The target was an envelope stress response protein of the Asp23/Gls24 family, or possibly one domain of it, and the binder was a nanobody.

Target sequence: MSSKTVTLKVNSVNIPLSFFVQTYFDRVMDGIVGSLEHTGTVETLMLDGSKDAIALTLNGLPVAMNEFVRHIVRRTAEGMISSLRGVDQINTFNISVAAGK

Starting nanobody, numbered sequentially rather than by an antibody scheme: QVQLQESGGGLVQAGGSLRLSCAASGRTSSIYIMGWFRQAPGKEREFVAAVFWKDGYTYYADSVKGRFTISRDNAKNTVFLQMNSLKPEDTAVYYCAGYDTRTGIVPLQDADYWGKGTQVTVSS

Predicted starting complex, target first:
Amino acid sequence: MSSKTVTLKVNSVNIPLSFFVQTYFDRVMDGIVGSLEHTGTVETLMLDGSKDAIALTLNGLPVAMNEFVRHIVRRTAEGMISSLRGVDQINTFNISVAAGK
Amino acid sequence: QVQLQESGGGLVQAGGSLRLSCAASGRTSSIYIMGWFRQAPGKEREFVAAVFWKDGYTYYADSVKGRFTISRDNAKNTVFLQMNSLKPEDTAVYYCAGYDTRTGIVPLQDADYWGKGTQVTVSS
């Protein structure tokens, strides 16, 4: 049974996350990669966004996303992040999920 | 039906530079990402770099960041890999990879199209 650590940076600043928010982000990120075949166990997952770009990394390797998927993933991430107290504007963000011990 | 053809490989001394090219032909309008992988003898194929075709967003493996640059020429359906500060450990067969827009999300190692490869050898 693995535990996962979810971290969030917005505009290069770490944003503290409650247990509920960490769990919610973890489930959403699992859903995004759960449509992939051949993924195996997720050990690390990173989603990086900026104004013009979004990048997904799974177990240290980039994930290819077509324009439609990139759009959905970006809007999903921004919707979650913008709902947090203390987040006014999003110029860059990083959501990281790592399997714990 | 997309064909990928690499060129530009060769022998170079450590510290040198090479520029690889990959030309796509056939039904190229369906390609939305192109990239490079490499495979050294006795090792697994590893990711090197990729570029998103429409907006030019790029990905690099940590081992090549700052030394390699991927770029594209949309008019010629060609992607380039500029390799600088080459090291003997960069020696490998370099493969061009292409990703079809109908494949919405896929691990990058599972490209839809592959070239035949071009040999890069870096001597010490």

The site centered on a largely nonpolar target strand, L61 to M65, followed by N66 and a helix bearing E67, V69 and R70. Nearby lay another strand and the S35 to T39 loop. All structures and binding outcomes here came from computation, with none measured experimentally. Each variant was compared with the parent, the best design up to that point.

The first variant combined Y to R at position 32, F to Y at 52, Y to F at 99 and T to W at 101. When it was modeled, the complex was destabilized. In the parent, binder Y32 and T101 hydrogen-bonded to target N66, while binder F52 rested on target E67 and R70, and binder Y99 on target A64. The variant could not be placed reliably, and no single edit could be blamed.

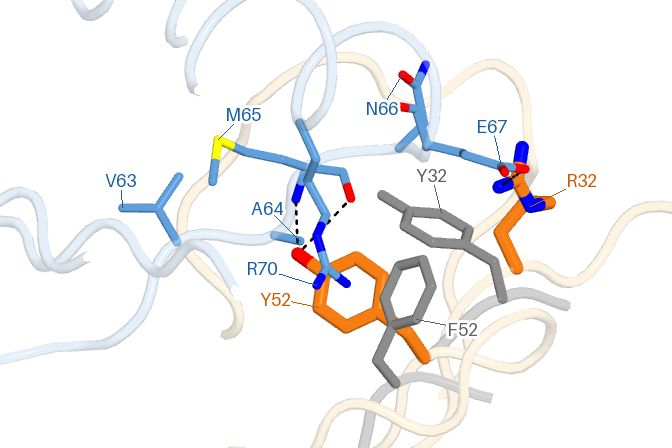
F to Y at 52 and Y to R at 32 near target M65, N66, E67 and R70, with old side chains gray, new ones orange and target residues blue. These views use one predicted model apiece and draw its polar contacts as dashes; the text follows the consensus of the predictions, so the two can differ.

The next variant carried F to L at position 52, D to L at 55, Y to M at 99 and I to L at 105. There was reason to expect weaker binding. Leucine could not replace the salt bridge from binder D55 to target R70, a plausible cost, although the variant's position on the target was uncertain.

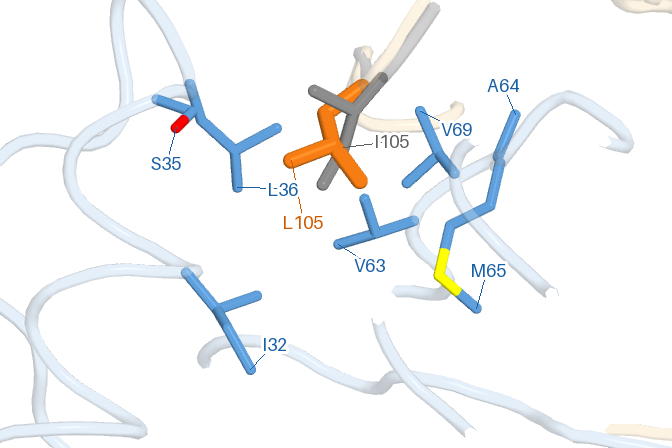
I to L at 105 near target L36, V63, M65 and V69.

For the variant with Y to D at position 59, in CDR2, the interface was predicted to bind worse. The binder's tyrosine had lain against target A55 and P62. No dependable pose emerged, but a short, charged side chain would probably cover that nonpolar surface poorly.

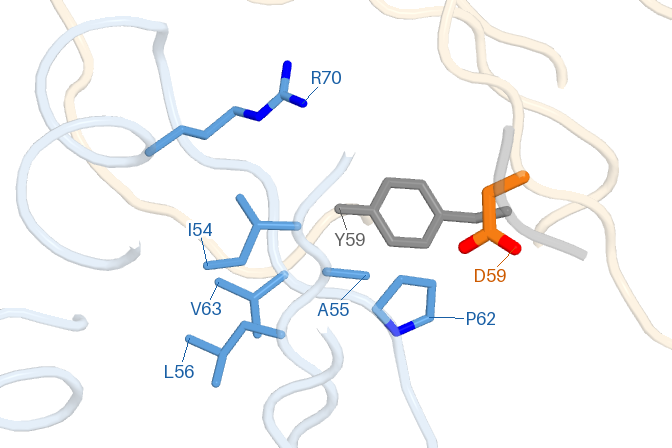
Y to D at 59 near target A55 and P62.

Another variant joined Y to N at position 32, I to Y at 33, Y to F at 99 and L to F at 108. Their predicted effect was to weaken binding. Binder I33, Y99 and L108 had all leaned on target A64, so new rings at 33 and 108 may have crowded it. The modeled arrangement was too uncertain to confirm this.

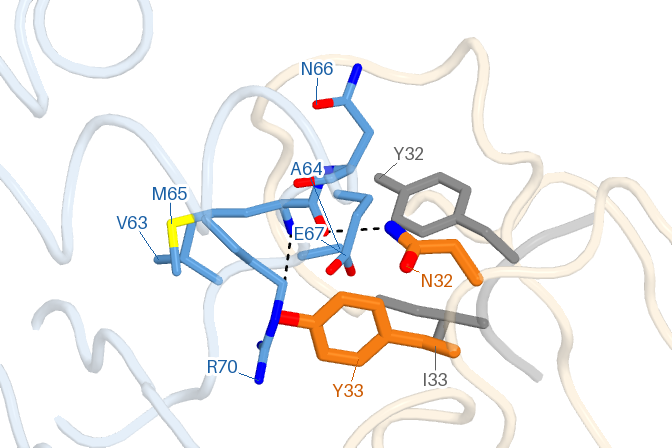
Y to N at 32 and I to Y at 33 near target A64, M65 and N66.

When L to I at position 108 and Q to E at 109 were modeled together in CDR3, the complex was greatly stabilized. Binder I108 kept the backbone hydrogen bond and packing with target P62 but no longer packed on A64. Binder residue 109 only grazed target L61, before and after. These contacts did not explain the gain, though isoleucine's preference for an extended backbone may have helped. The variant became the parent.

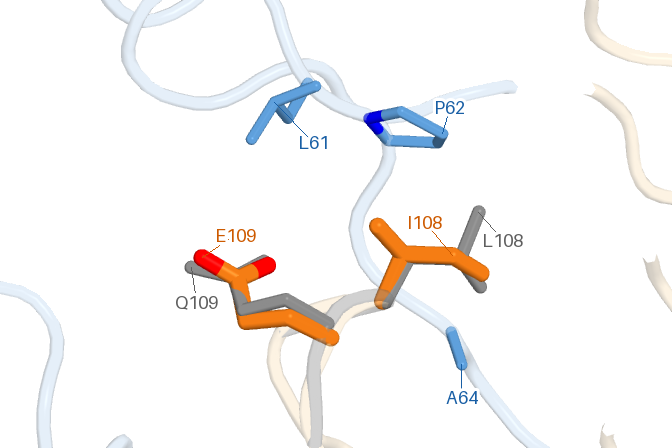
L to I at 108 and Q to E at 109 near target L61, P62 and A64.

There was reason to expect that I to W at position 105 made binding much weaker. The binder's isoleucine had nestled among target L36, V63, M65 and V69. Tryptophan touched these and also reached target I32 and S35. Broader contact was evidently no guarantee of a better fit, and the ring may have been too bulky for this hydrophobic patch.

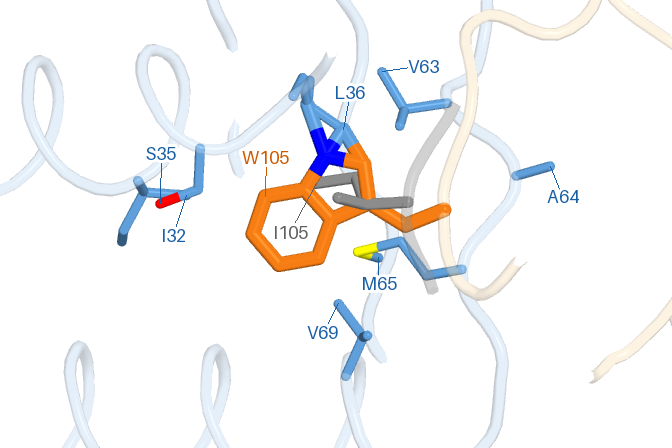
I to W at 105 near target I32, S35, L36, V63, M65 and V69.

With D to Q at position 55, Y to W at 57, I to F at 105 and I to Y at 108, the interface was predicted to bind far worse. These edits removed the charge facing target R70 and enlarged binder side chains that had already packed against the target. Either could have mattered, but no trustworthy pose was found.

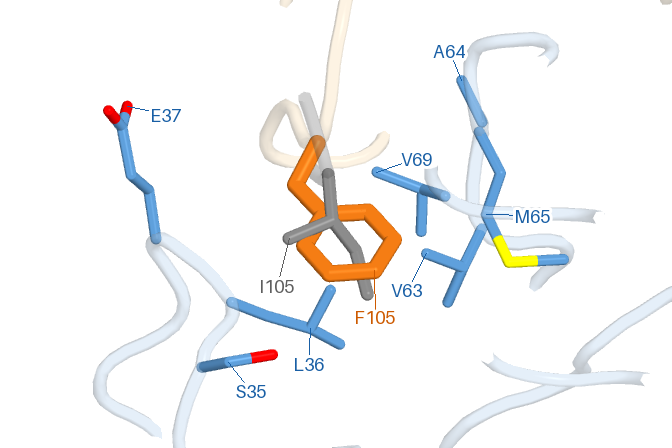
I to F at 105 near target L36, V63, M65 and V69.

The expected effect of T to K at position 103 and I to K at 105 was to weaken binding sharply. Binder T103 had only brushed target N66, whereas binder I105 occupied the hydrophobic patch. Burying a charge there seemed the likelier problem, though the variant's placement was unresolved.

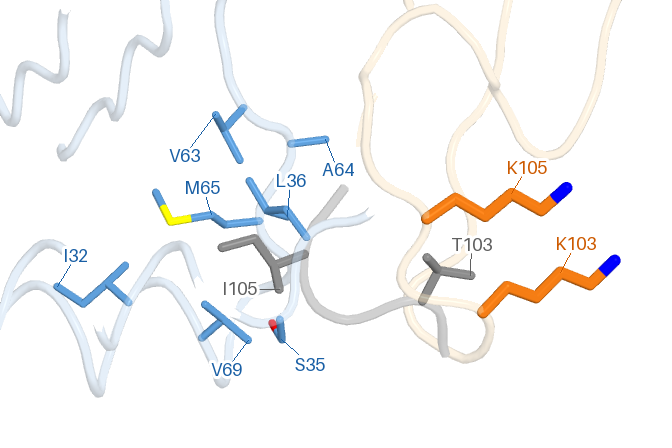
I to K at 105 and T to K at 103, laid onto the parent's pose, near target L36, V63, M65 and V69.

When P to L at position 107 and I to L at 108 were modeled, the complex was strongly destabilized. Binder P107 had packed on target L36, and binder I108 on target P62. The variant had no reliable pose. Restoring leucine at 108 may have undone the earlier gain, but the edits were not tested separately.

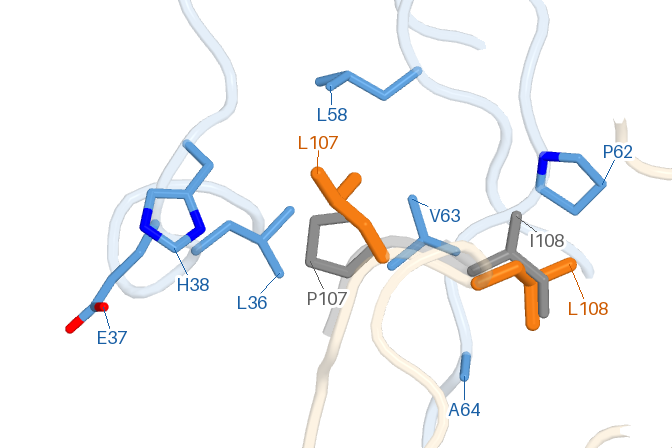
P to L at 107 and I to L at 108 near target L36 and P62.

A further variant brought together Y to F at position 32, F to I at 52, P to L at 107 and E to S at 109. There was reason to expect stronger binding. Binder F32 packed on target M65 and N66, where the parent's tyrosine had by then lost steady contact. Binder L107 traded proline's packing on target L36 for light touches spanning L36, H38, L58 and L61 to V63.

Binder I52 met target R70 more lightly than phenylalanine had, binder S109 still grazed target L61, and binder Y99 stopped packing on target A64. The credit belonged to the whole set, which was carried into the new parent. It also showed that leucine could be accommodated at 107.

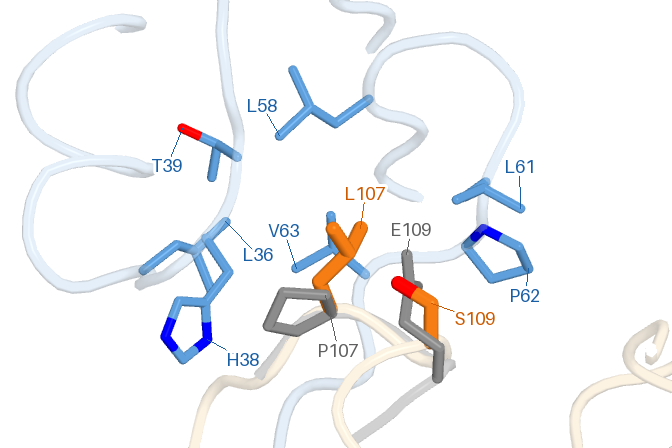
P to L at 107 and E to S at 109 near target L36, H38, L58, L61 and P62.

For the variant with Y to H at position 59, T to V at 103, L to R at 107 and D to P at 110, the interface was predicted to bind much worse. In this parent, binder Y59 hydrogen-bonded to the backbone of target M65, and binder D110 to target H38. The edits put both bonds at risk and brought a charge near nonpolar residues, but the pose was too doubtful to single out a cause.

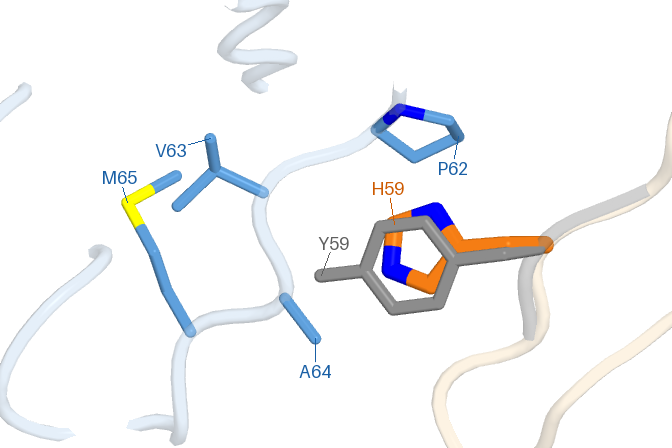
Y to H at 59, laid onto the parent's pose, near target P62, A64 and M65.

What D to F at position 110 did to predicted binding was leave it about as it was. The binder's hydrogen bond to target H38 gave way to packing against the same residue, perhaps an even trade. The parent was retained.

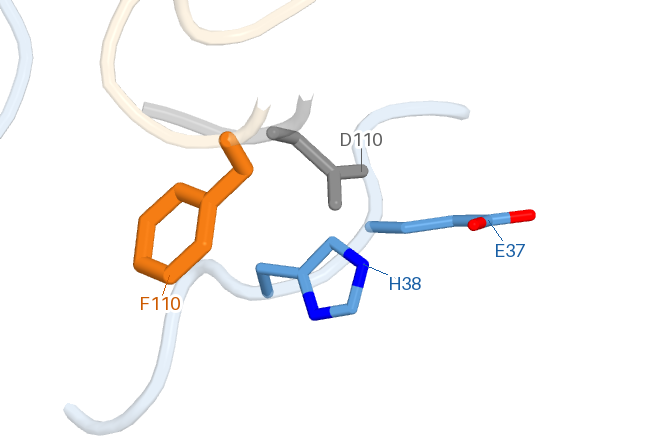
D to F at 110 beside target E37 and H38.

When D to N at position 110 was modeled, the complex was stabilized. The binder's hydrogen bond moved from target H38 to the backbone of E37. Asparagine is about the size of aspartate but is neutral and can donate hydrogen bonds, which may have suited a loop bearing an acidic residue. This variant became the parent.

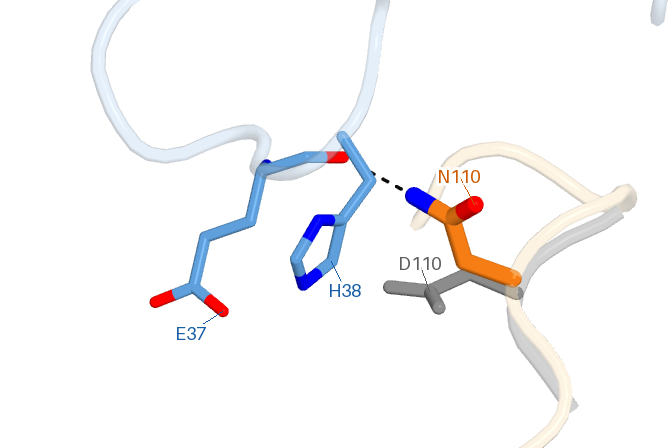
D to N at 110 beside target E37 and H38.

The next set was I to V at position 33, D to G at 55, Y to N at 57 and I to V at 105. There was reason to expect far weaker binding. Binder D55 had formed a salt bridge with target R70 and a hydrogen bond to the E67 backbone, despite the like charge of E67. Glycine kept neither, and binder N57 only skimmed the R70 side chain on which tyrosine had packed.

Binder V33 still grazed target A64, and binder V105 exchanged target V63 for L36. Elsewhere, binder F32 gained packing on target A64, while binder Y59 lost its hydrogen bond. The loosened hold of CDR2 was a likely cause.

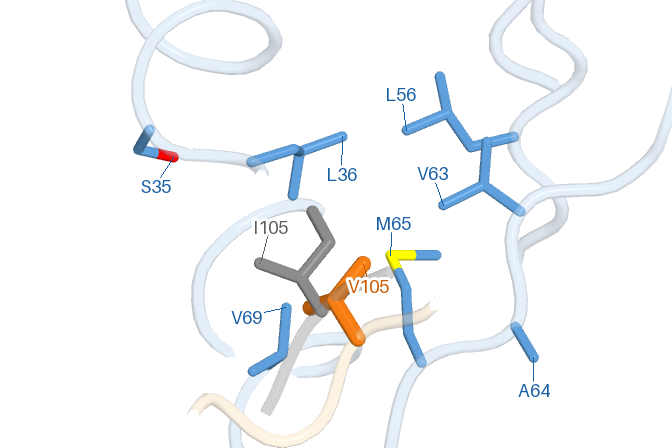
I to V at 105 near target L36, V63, M65 and V69.

For the variant with Y to A at position 59, the interface was predicted to bind far worse. The binder's tyrosine had packed on target A64 and hydrogen-bonded to the M65 backbone, whereas alanine made no lasting contact. Together with the aspartate result, this suggested that the position needed tyrosine's reach and ring.

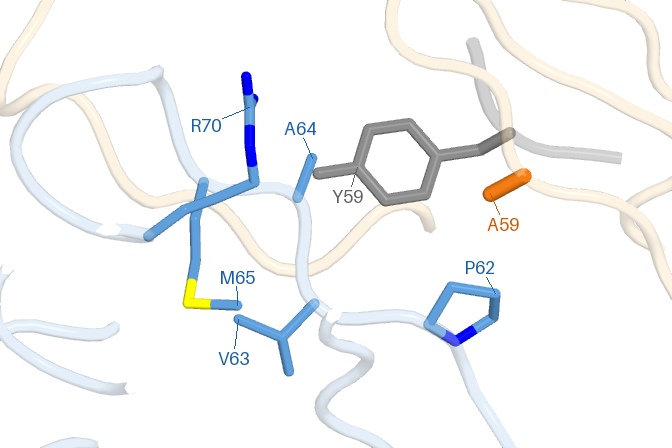
Y to A at 59 near target A64 and M65.

The computed effect of F to G at position 32, I to F at 52, D to G at 55 and Y to K at 59 was to weaken binding greatly. The binder gave up the rings that had lain on target N66 and A64, along with the acid paired with target R70. No convincing pose remained to separate these losses.

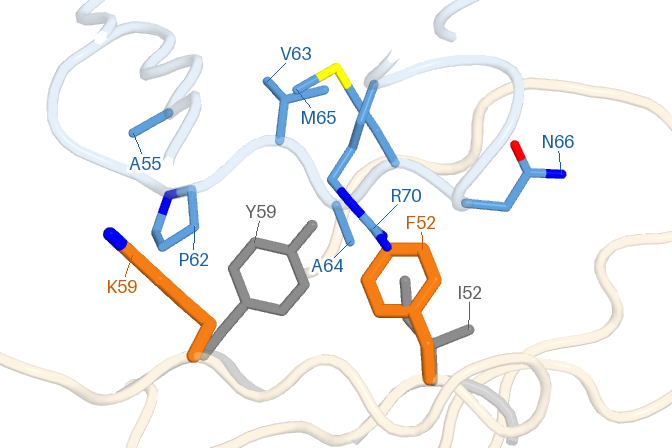
Y to K at 59 and I to F at 52, laid onto the parent's pose, near target A64, M65, N66 and R70.

When V to L at position 106 was modeled, the complex was markedly destabilized. The backbone hydrogen bond to target A64 survived, but binder L107 lost its packing on target T39, and binder N110 its bond to the E37 backbone. The longer side chain may have shifted the neighboring stretch of CDR3 away from the target loop.

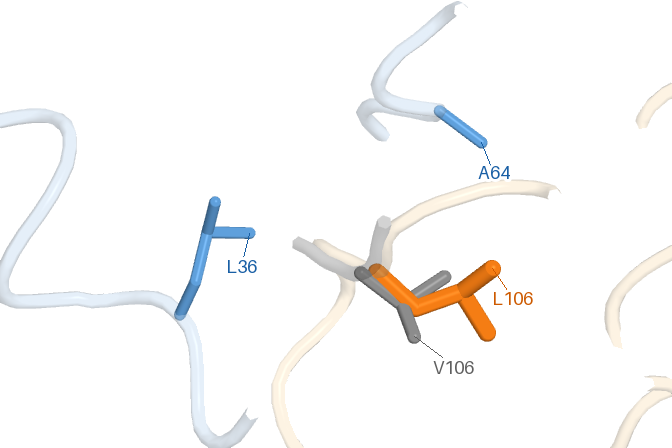
V to L at 106 near target L36 and A64.

There was reason to expect that N to L at position 110 made binding weaker. The binder's leucine packed on target H38 but could not hydrogen-bond to the E37 backbone. As with phenylalanine, nonpolar contact here seemed worth less than asparagine's bond.

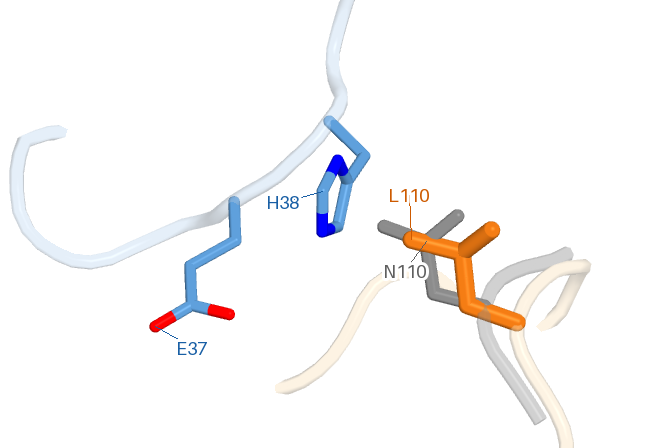
N to L at 110 beside target E37 and H38.

With I to F at position 33 and Y to R at 59, the interface was predicted to bind much worse. Binder I33 had lightly touched target A64, on which binder Y59 packed. The variant could not be positioned with confidence, but the outcome matched every other variant that replaced this tyrosine.

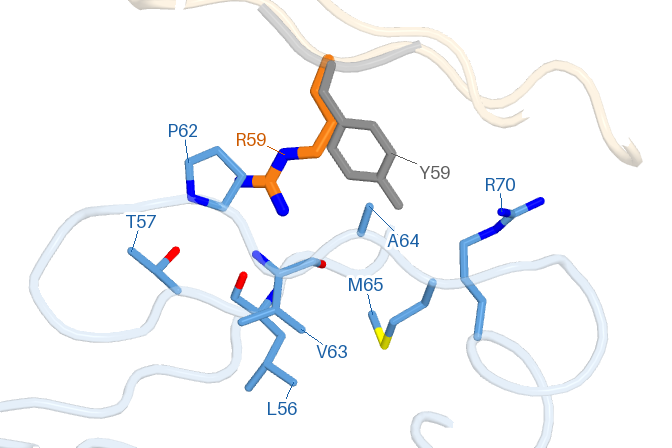
Y to R at 59, laid onto the parent's pose, near target P62, A64 and M65.

The best design overall was the parent that acquired N110. It carried Y to F at position 32, F to I at 52, P to L at 107, L to I at 108, Q to S at 109 and D to N at 110. Its interface was modeled with confidence, and it was predicted to bind far better than the starting nanobody.

Best design: QVQLQESGGGLVQAGGSLRLSCAASGRTSSIFIMGWFRQAPGKEREFVAAVIWKDGYTYYADSVKGRFTISRDNAKNTVFLQMNSLKPEDTAVYYCAGYDTRTGIVLISNADYWGKGTQVTVSS

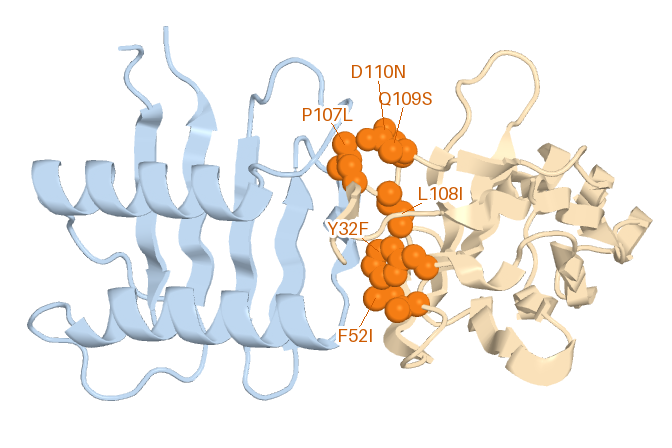
The whole final complex, with the target pale blue, the binder pale orange and side chains that differ from the start as orange spheres.

For this target, the predictions favored a CDR3 running along the exposed strand, with backbone hydrogen bonds from binder G104, V106 and I108 to target N66, A64 and P62. They favored isoleucine at binder 105 against target V63, M65 and V69, compact valine at 106, and neutral, polar asparagine at 110 to reach the target E37 backbone. Around that core, they favored tyrosine at binder 59 for target A64 and M65 and, on evidence from combined edits only, isoleucine at 108 and an aspartate at 55 and tyrosine at 57 facing target R70. Binder F32, F47 and L107 added packing on target N66, P62 and T39. The predictions argued against bulk and probably charge at 105, a longer side chain at 106, leucine at 110 and the loss of the tyrosine at 59.